# Side-chain preferences of a minibinder against Neisseria transferrin-binding protein B

An arginine projects from a loop at the edge of this binding site, placing a positive charge beside strands rich in valine, leucine and isoleucine. The site belongs to a Neisseria protein containing the transferrin-binding protein B C-lobe/N-lobe beta-barrel domain, and the sequence studied may represent a single domain.

Target sequence: MVSKNFSHNTAKYTAPSGNMNTSVTVDGRTIDLSKANEAFRFKEEIAAAEGNISTRQTLLSGRKYSHVRFGGQGMGVVDANYRPTHYHDTFAIGNITPLNGADAMPTSGKATYIGDAVVGTAGVLLSSQSKFNVDFGAKTIKGYIDTAYEIPLSGKIVGASFSGDQDGVTMKGNFFGPKAAELGGVFSAEHRNSSYQGAFGAKKQ

Starting sequence of the 76-residue minibinder: SADDALTRFYIYKSSYLDEEEKKELMKIFYKLIDYDSDDDEDDVEDDLDRLRDLVGDKGPIDFEEFAEEYKKERKQ

Structure prediction before any mutation:
């Protein structure tokens, strides 16, 4: 299970705690997961106080995914001097695929995964699409997040986990459910002058 | 950076938009966030025109002031 915090223009991977059906804690902040739609659940709160205006968004995957829950929250603040700040928390948690037994990770073959993503920048969150090609024999995972451009993701599989760091894009994730039925993770991407923070989840086709 | 201009713009406009307008705003934001100084100015102006049409005079920010700030920051 993986999570990430972005604040002060710096991203860091963190260890989440919680349960996909109740809550997740990312870097000391708790996100309620106890309510779910079939697809995404979006929530936005807007506050004004002491000359500050702030937004807080939460965008969470739903019951479409049986074994992983993923998403994020973002906050944007403009202070009384019109100075903006923002942060993002992202996560992917659930029932990690076992390494042994009837439901274990595949050790050979290839699979295509099709799914979704939550992408954050500048305190704002949007849902988008994801796609992955996995080679369980070669232990490789490659894919993309379809946003303003196709954010390329590339990495290596170790056990039921994967990670990558290529061309200004990093990711960490897991396979979830029996026989790697689903996958999910978090990523950071730098492209041109923009920084993206996100989470993804996908189903084996 | 242009991200600061976009963050400010969204925060000031968001309470004046309904759910469908926010969805469309987010599509335009994806494109505006990714532009840099080397992109075609006609493409940038087209997306700014789409944004102007969407938000119009909703909320307190003058659109043309925002657009000038965004274009200036994008070239840095």
């Amino acid at each position: 299970m993986v999570s990430k915090n972005f604040s002060h223009n710096t991203a860091k991977y963190t260890a989440p705690s919680g349960n996909m059906n109740t809550s997740v804690t990312v870097d000391g902040r708790t996100i309620d997961l106890s309510k779910a739609n079939e697809a995404f659940r979006f929530k936005e709160e807007i506050a004004a106080a002491e000359g500050n205006i702030s937004t807080r968004q939460t965008l969470l995957s739903g019951r479409k995914y049986s074994h992983v829950r993923f998403g994020g929250q973002g906050m944007g603040v403009v202070d009384a001097n019109y100075r903006p700040t923002h942060y993002h928390d992202t996560f992917a948690i659930g029932n990690i695929t076992p390494l042994n037994g009837a439901d274990a990770m595949p050790t050979s073959g290839k699979a295509t995964y099709i799914g979704d993503a939550v992408v954050g920048t500048a305190g704002v969150l949007l849902s988008s699409q994801s796609k992955f090609n996995v080679d369980f024999g070669a232990k490789t995972i490659k894919g993309y997040i379809d946003t303003a451009y196709e954010i390329p993701l590339s990495g290596k599989i170790v056990g039921a986990s994967f990670s990558g760091d290529q061309d200004g894009v990093t990711m960490k994730g897991n396979f979830f459910g029996p026989k790697a039925a689903e996958l999910g993770g978090v990523f950071s991407a730098e492209h041109r002058n923009s920084s993206y923070q996100g989470a993804f989840g996908a189903k084996k086709q | 950076s242009a991200d600061d201009a976009l963050t400010r713009f969204y925060i000031y406009k968001s309470s004046y938009l309904d759910e469908e307008e926010k969805k469309e705003l987010m599509k335009i934001f994806y494109k505006l966030i990714d532009y840099d100084s080397d992109d075609d100015e006609d493409d940038v102006e087209d997306d700014l025109d789409r944004l102007r049409d969407l938000v119009g005079d909703k909320g307190p920010i003058d659109f043309e002031e925002f657009a000038e700030e965004y274009k200036k920051e994008r070239k840095q």

All structures described here are computational predictions, and every outcome comes from evaluating the modelled interface, with nothing measured experimentally. Each mutant is made from the best design so far, called the incumbent, and edits always refer to binder residues.

## Helix 1 and the target strands

The first mutant is Asp4→Trp/Arg8→Ile. In helix 1, Asp4 rests against target Pro84, while Arg8 lies on target Val78 and hydrogen-bonds to the backbone of target Tyr82. Compared with the incumbent, the pair produces looser predicted binding. No reliable pose emerges. Isoleucine cannot supply the side-chain hydrogen bond and tryptophan adds considerable bulk, so either edit could be responsible.

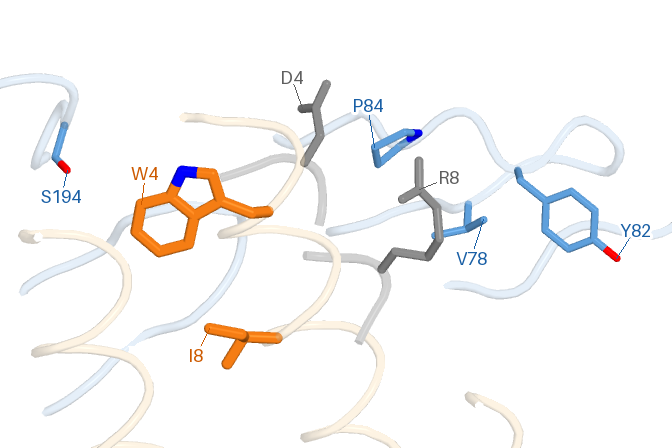
Asp4→Trp/Arg8→Ile laid onto the earlier pose, with old side chains in gray, new ones in orange, and target Val78, Tyr82, Pro84 and Ser194 in blue. Dashes in these pictures mark polar contacts in a single prediction; the text goes by what most predictions agree on, which may be fewer bonds.

Arg8→Tyr alone replaces the same contacts' source, the arginine beside target Val78 and Tyr82. Its predicted interface is likely worse than the incumbent's. The pose is uncertain, but a rigid ring may be unable to reach the backbone as the flexible arginine does.

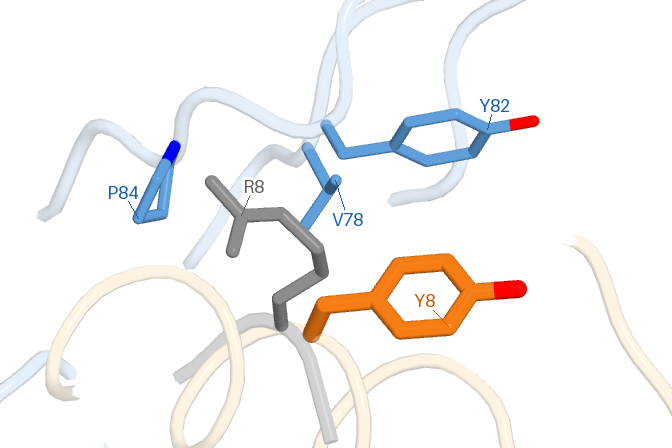
Arg8→Tyr beside target Val78, Tyr82 and Pro84.

Ile11→Leu alters a residue nestled among target Ile53, Thr55, Gly76, Val77 and Val78. According to the model, it likely diminishes binding. The new contacts are unresolved; since leucine matches isoleucine in size and is also nonpolar, the position of the branch probably matters.

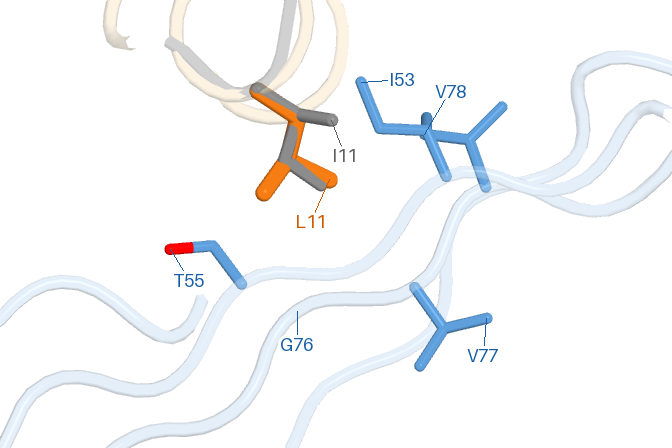
Ile11→Leu among target Ile53, Thr55, Gly76, Val77 and Val78.

Tyr12→His/Asp39→Met changes a ring lying against target Ile53, Val78 and Tyr82, together with a loop aspartate that forms a salt bridge to target Arg192. Given these edits, the model expects weaker binding. It cannot place the mutant securely, and the cost may come from the smaller, more polar ring, the lost charge, or both.

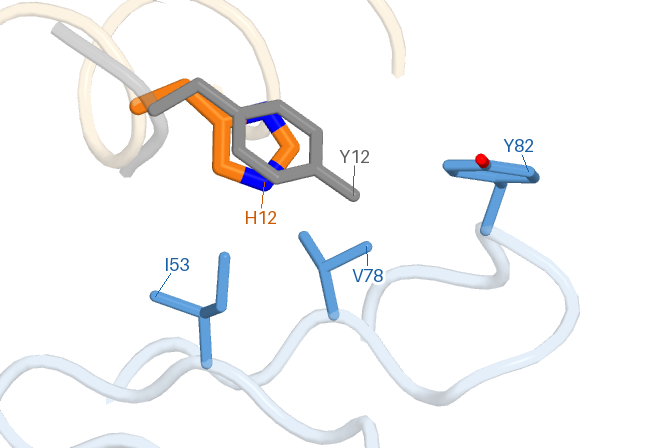
Tyr12→His laid onto the earlier pose, near target Ile53, Val78 and Tyr82.

Ser14→Gly removes a side chain that only grazes target Glu44, Ile46 and Thr55. Relative to the incumbent, it seems to leave predicted complex formation about the same. Serine may contribute little, although the mutant's pose is doubtful. The starting design remains the incumbent.

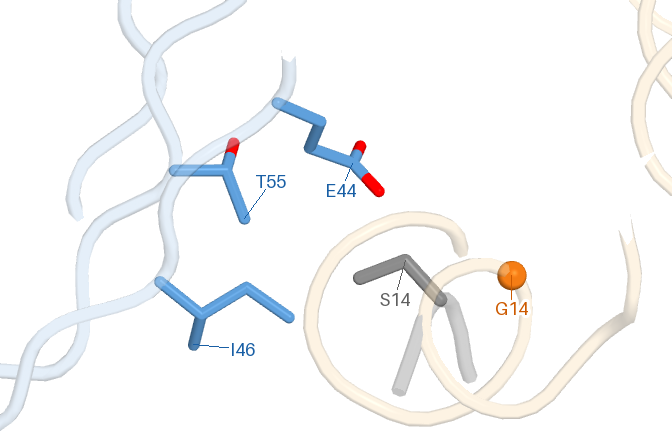
Ser14→Gly near target Glu44, Ile46 and Thr55.

## The target's Arg192 loop and the interface margins

Tyr12→Met/Asp34→Lys edits both ends of the interface. Tyr12 covers target Ile53, Val78 and Tyr82. Asp34, in helix 2, touches target Ala148, hydrogen-bonds to target His191 and Tyr196, and holds target Arg192 through a salt bridge and a backbone hydrogen bond. If the binder takes on both edits, its modelled engagement will likely be impaired. No dependable pose results. Lysine plausibly repels the arginine, but the loss of the aromatic ring may also count.

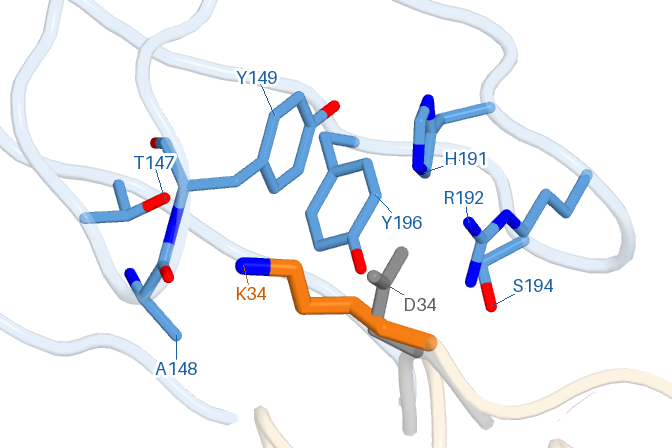
Asp34→Lys with target residues including Ala148, His191, Arg192 and Tyr196.

Asp39→Leu replaces, by itself, the loop residue salt-bridged to target Arg192. It produces looser computed binding than the incumbent. Although leucine's placement is unclear, it cannot pair with a charge, which suggests that this salt bridge is useful even from a loop.

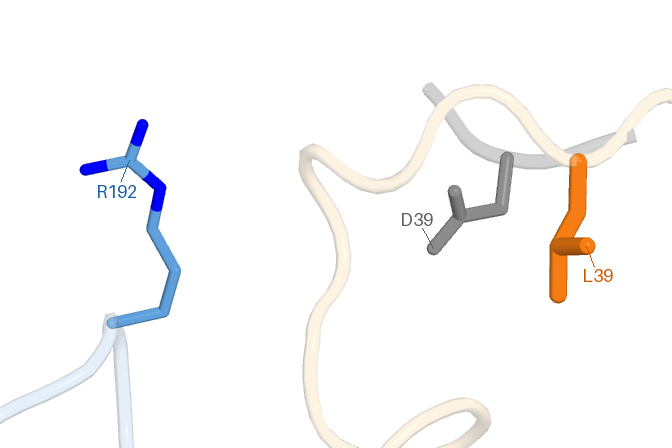
Asp39→Leu beside target Arg192.

Arg74→Asn shortens a helix 4 residue that just brushes target Asn193. The predicted interface is likely on a par with the incumbent's, and the edit is not kept. Asparagine makes no persistent target contact, consistent with a peripheral position.

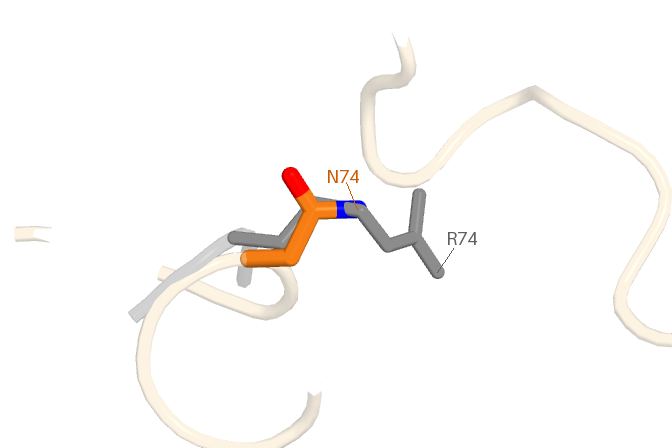
Arg74→Asn, with no target residue close enough to be drawn.

Ser14→Leu/Tyr35→Ile changes residues in marginal contact, Ser14 with target Glu44, Ile46 and Thr55, and Tyr35 with target Arg192. The model indicates that the pair likely diminishes binding. It gives no trustworthy pose, and the faint original contacts do not explain the loss.

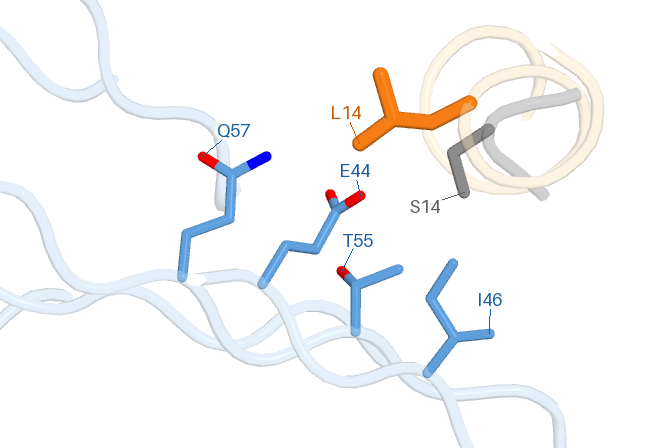
Ser14→Leu laid onto the earlier pose, near target Glu44, Ile46, Thr55 and Gln57.

## The central turns of helix 1

Arg8→Glu reverses the charge of the residue that meets target Val78 and the Tyr82 backbone. With this edit, the model expects diminished binding. The new contacts cannot be assigned, but a carboxylate cannot donate a hydrogen bond. Together with the isoleucine and tyrosine mutants, this suggests a preference for arginine's combination of reach and donor groups.

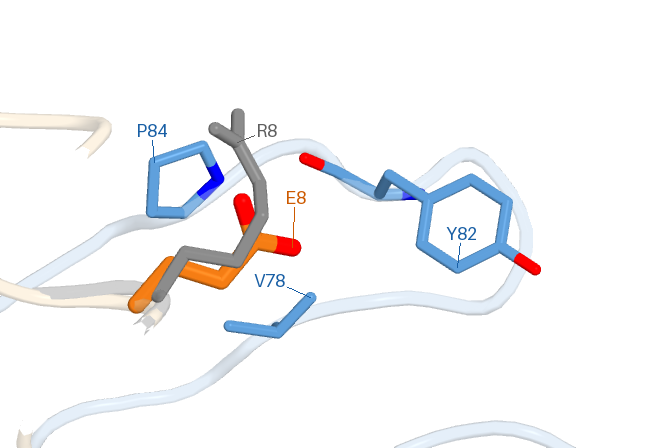
Arg8→Glu laid onto the earlier pose, beside target Val78, Tyr82 and Pro84.

Ile11→Asp puts an acid where isoleucine contacts target Ile53, Thr55 and Gly76 through Val78. Relative to the incumbent, it seems to disfavor complex formation in the model. The pose is again unresolved. Burying a charge is probably costly, and since leucine also fares worse, the patch appears to select for shape as well as hydrophobicity.

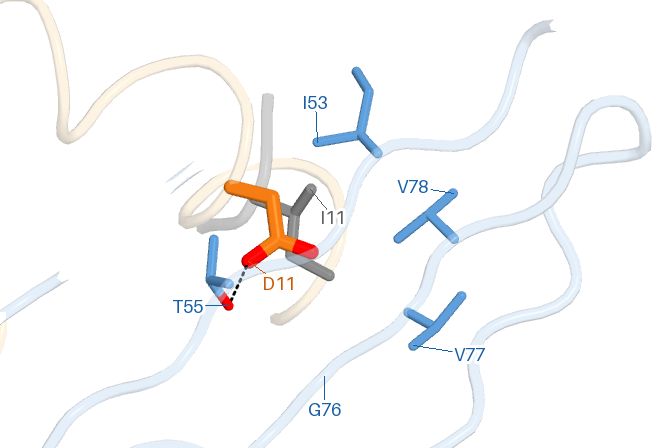
Ile11→Asp among target Ile53, Thr55, Gly76, Val77 and Val78.

Thr7→Tyr enlarges a residue that touches target Pro84 and hydrogen-bonds to the backbone of target Ala122. If the binder adopts it, engagement is predicted to suffer. Without a firm pose, crowding by the ring is only a plausible explanation. The incumbent is still the starting design.

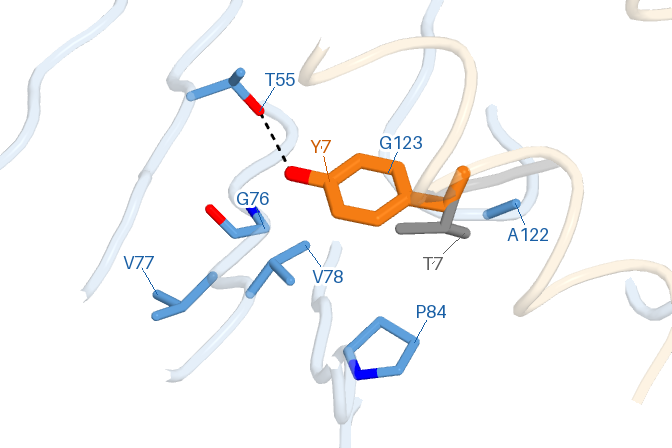
Thr7→Tyr with target residues including Thr55, Val78, Pro84 and Ala122.

## Helix 2 and the target surface around Val124

Lys22→Arg exchanges one basic side chain for another at a salt bridge with target Glu44. Compared with the incumbent, it produces tighter predicted binding and is carried forward. In this model Arg22 lies against target Phe42 in place of that bridge, while binder Thr7 loses its hydrogen bond to target Ala122 and binder Ile33 leaves target Thr121. The flat guanidinium group may suit an aromatic neighbour, but the contacts alone do not clearly account for the gain.

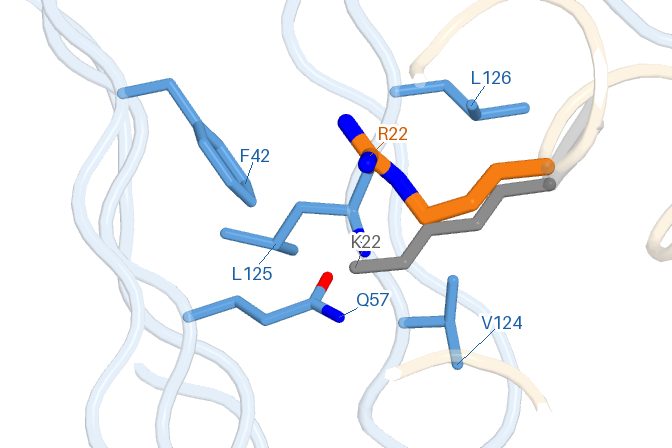
Lys22→Arg with the old binder laid onto the new pose, near target Phe42, Gln57, Val124, Leu125 and Leu126.

Met26→Arg/Tyr30→Phe edits successive turns of helix 2. In the new incumbent, Met26 touches target Thr121 and Leu126, and Tyr30 touches target Tyr149 and Tyr196. The predicted interface is likely far better than the incumbent's, and both edits are kept.

Arg26 now lies along target Phe42 and Val124 and forms a salt bridge to target Glu44. Phe30 settles against target Val119, Gly120, Thr121, Val124, Leu125, Leu126 and Tyr196. Further along the binder, Ile33 regains target Thr121, the Asp34 salt bridge to target Arg192 returns, and Asp36 again rests against that arginine. Removing the hydroxyl may let the ring sit deeper in a largely nonpolar patch, while Arg26 offers both a hydrocarbon stem and a complementary charge. Neither edit is tested alone, so the gain belongs to the pair.

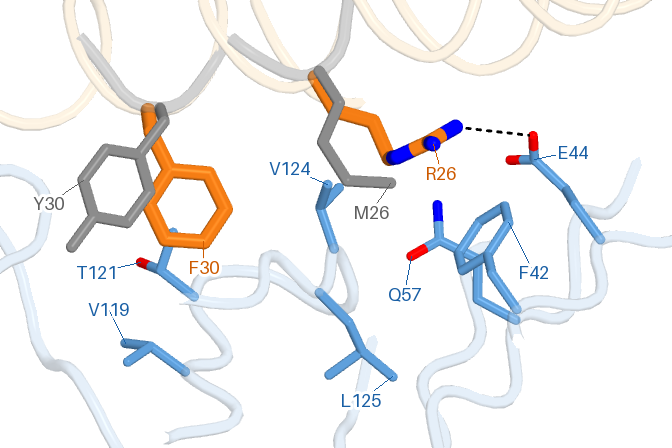
Met26→Arg/Tyr30→Phe with the old binder laid onto the new pose, near target residues including Phe42, Glu44, Val119, Thr121 and Val124.

## The amino-terminal edge of helix 1

Asp3→Glu lengthens an acidic side chain that only skims target Asn193 and Ser194. By the model's account, it likely enhances binding, and this mutant becomes the incumbent. Glu3 rests against target Ala122. Because the charge is unchanged, the benefit probably comes from the added reach, perhaps helped by glutamate's greater preference for helices.

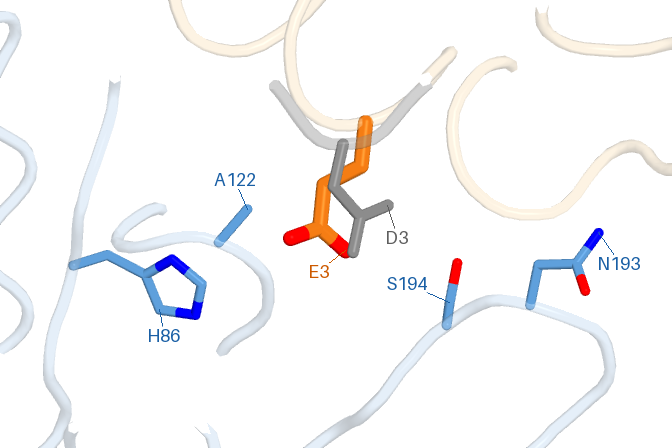
Asp3→Glu near target His86, Ala122, Asn193 and Ser194.

## The interface as a whole

The best design overall carries Asp3→Glu/Lys22→Arg/Met26→Arg/Tyr30→Phe. It is predicted to bind far better than the starting design, and its interface is modelled with confidence.

Final sequence: SAEDALTRFYIYKSSYLDEEERKELRKIFFKLIDYDSDDDEDDVEDDLDRLRDLVGDKGPIDFEEFAEEYKKERKQ

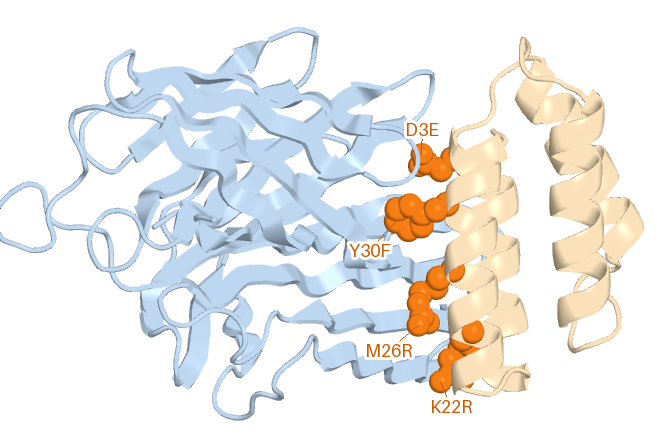
The final complex, with the target in pale blue, the binder in pale orange, and side chains that differ from the start as orange spheres.

The predictions favor a binder that covers the target's nonpolar strands with two helices and matches the charges on either side. On helix 1, they favor isoleucine at position 11 against target Ile53 and Val78, arginine at 8 reaching the target Tyr82 backbone, compact threonine at 7, and glutamate at 3. Binder Tyr12 adds aromatic packing, though it is changed only in paired edits, and the unedited Tyr10 hydrogen-bonds to target Glu44 and Gln57.

On helix 2, the predictions favor phenylalanine at 30 on the patch around target Val124, combined with arginines at 22 and 26. Both arginines pair with target Glu44 in the final model, where Arg22 also touches target Ile46. On the other side, binder aspartates 34, 36 and 39 surround target Arg192, with the most direct evidence supporting Asp39.

Trimming binder position 14 or 74 makes little predicted difference. The changes the models disfavor are a bulky ring at 7, replacement of the arginine at 8, altered branching or added charge at 11, and loss of the negative charge facing target Arg192.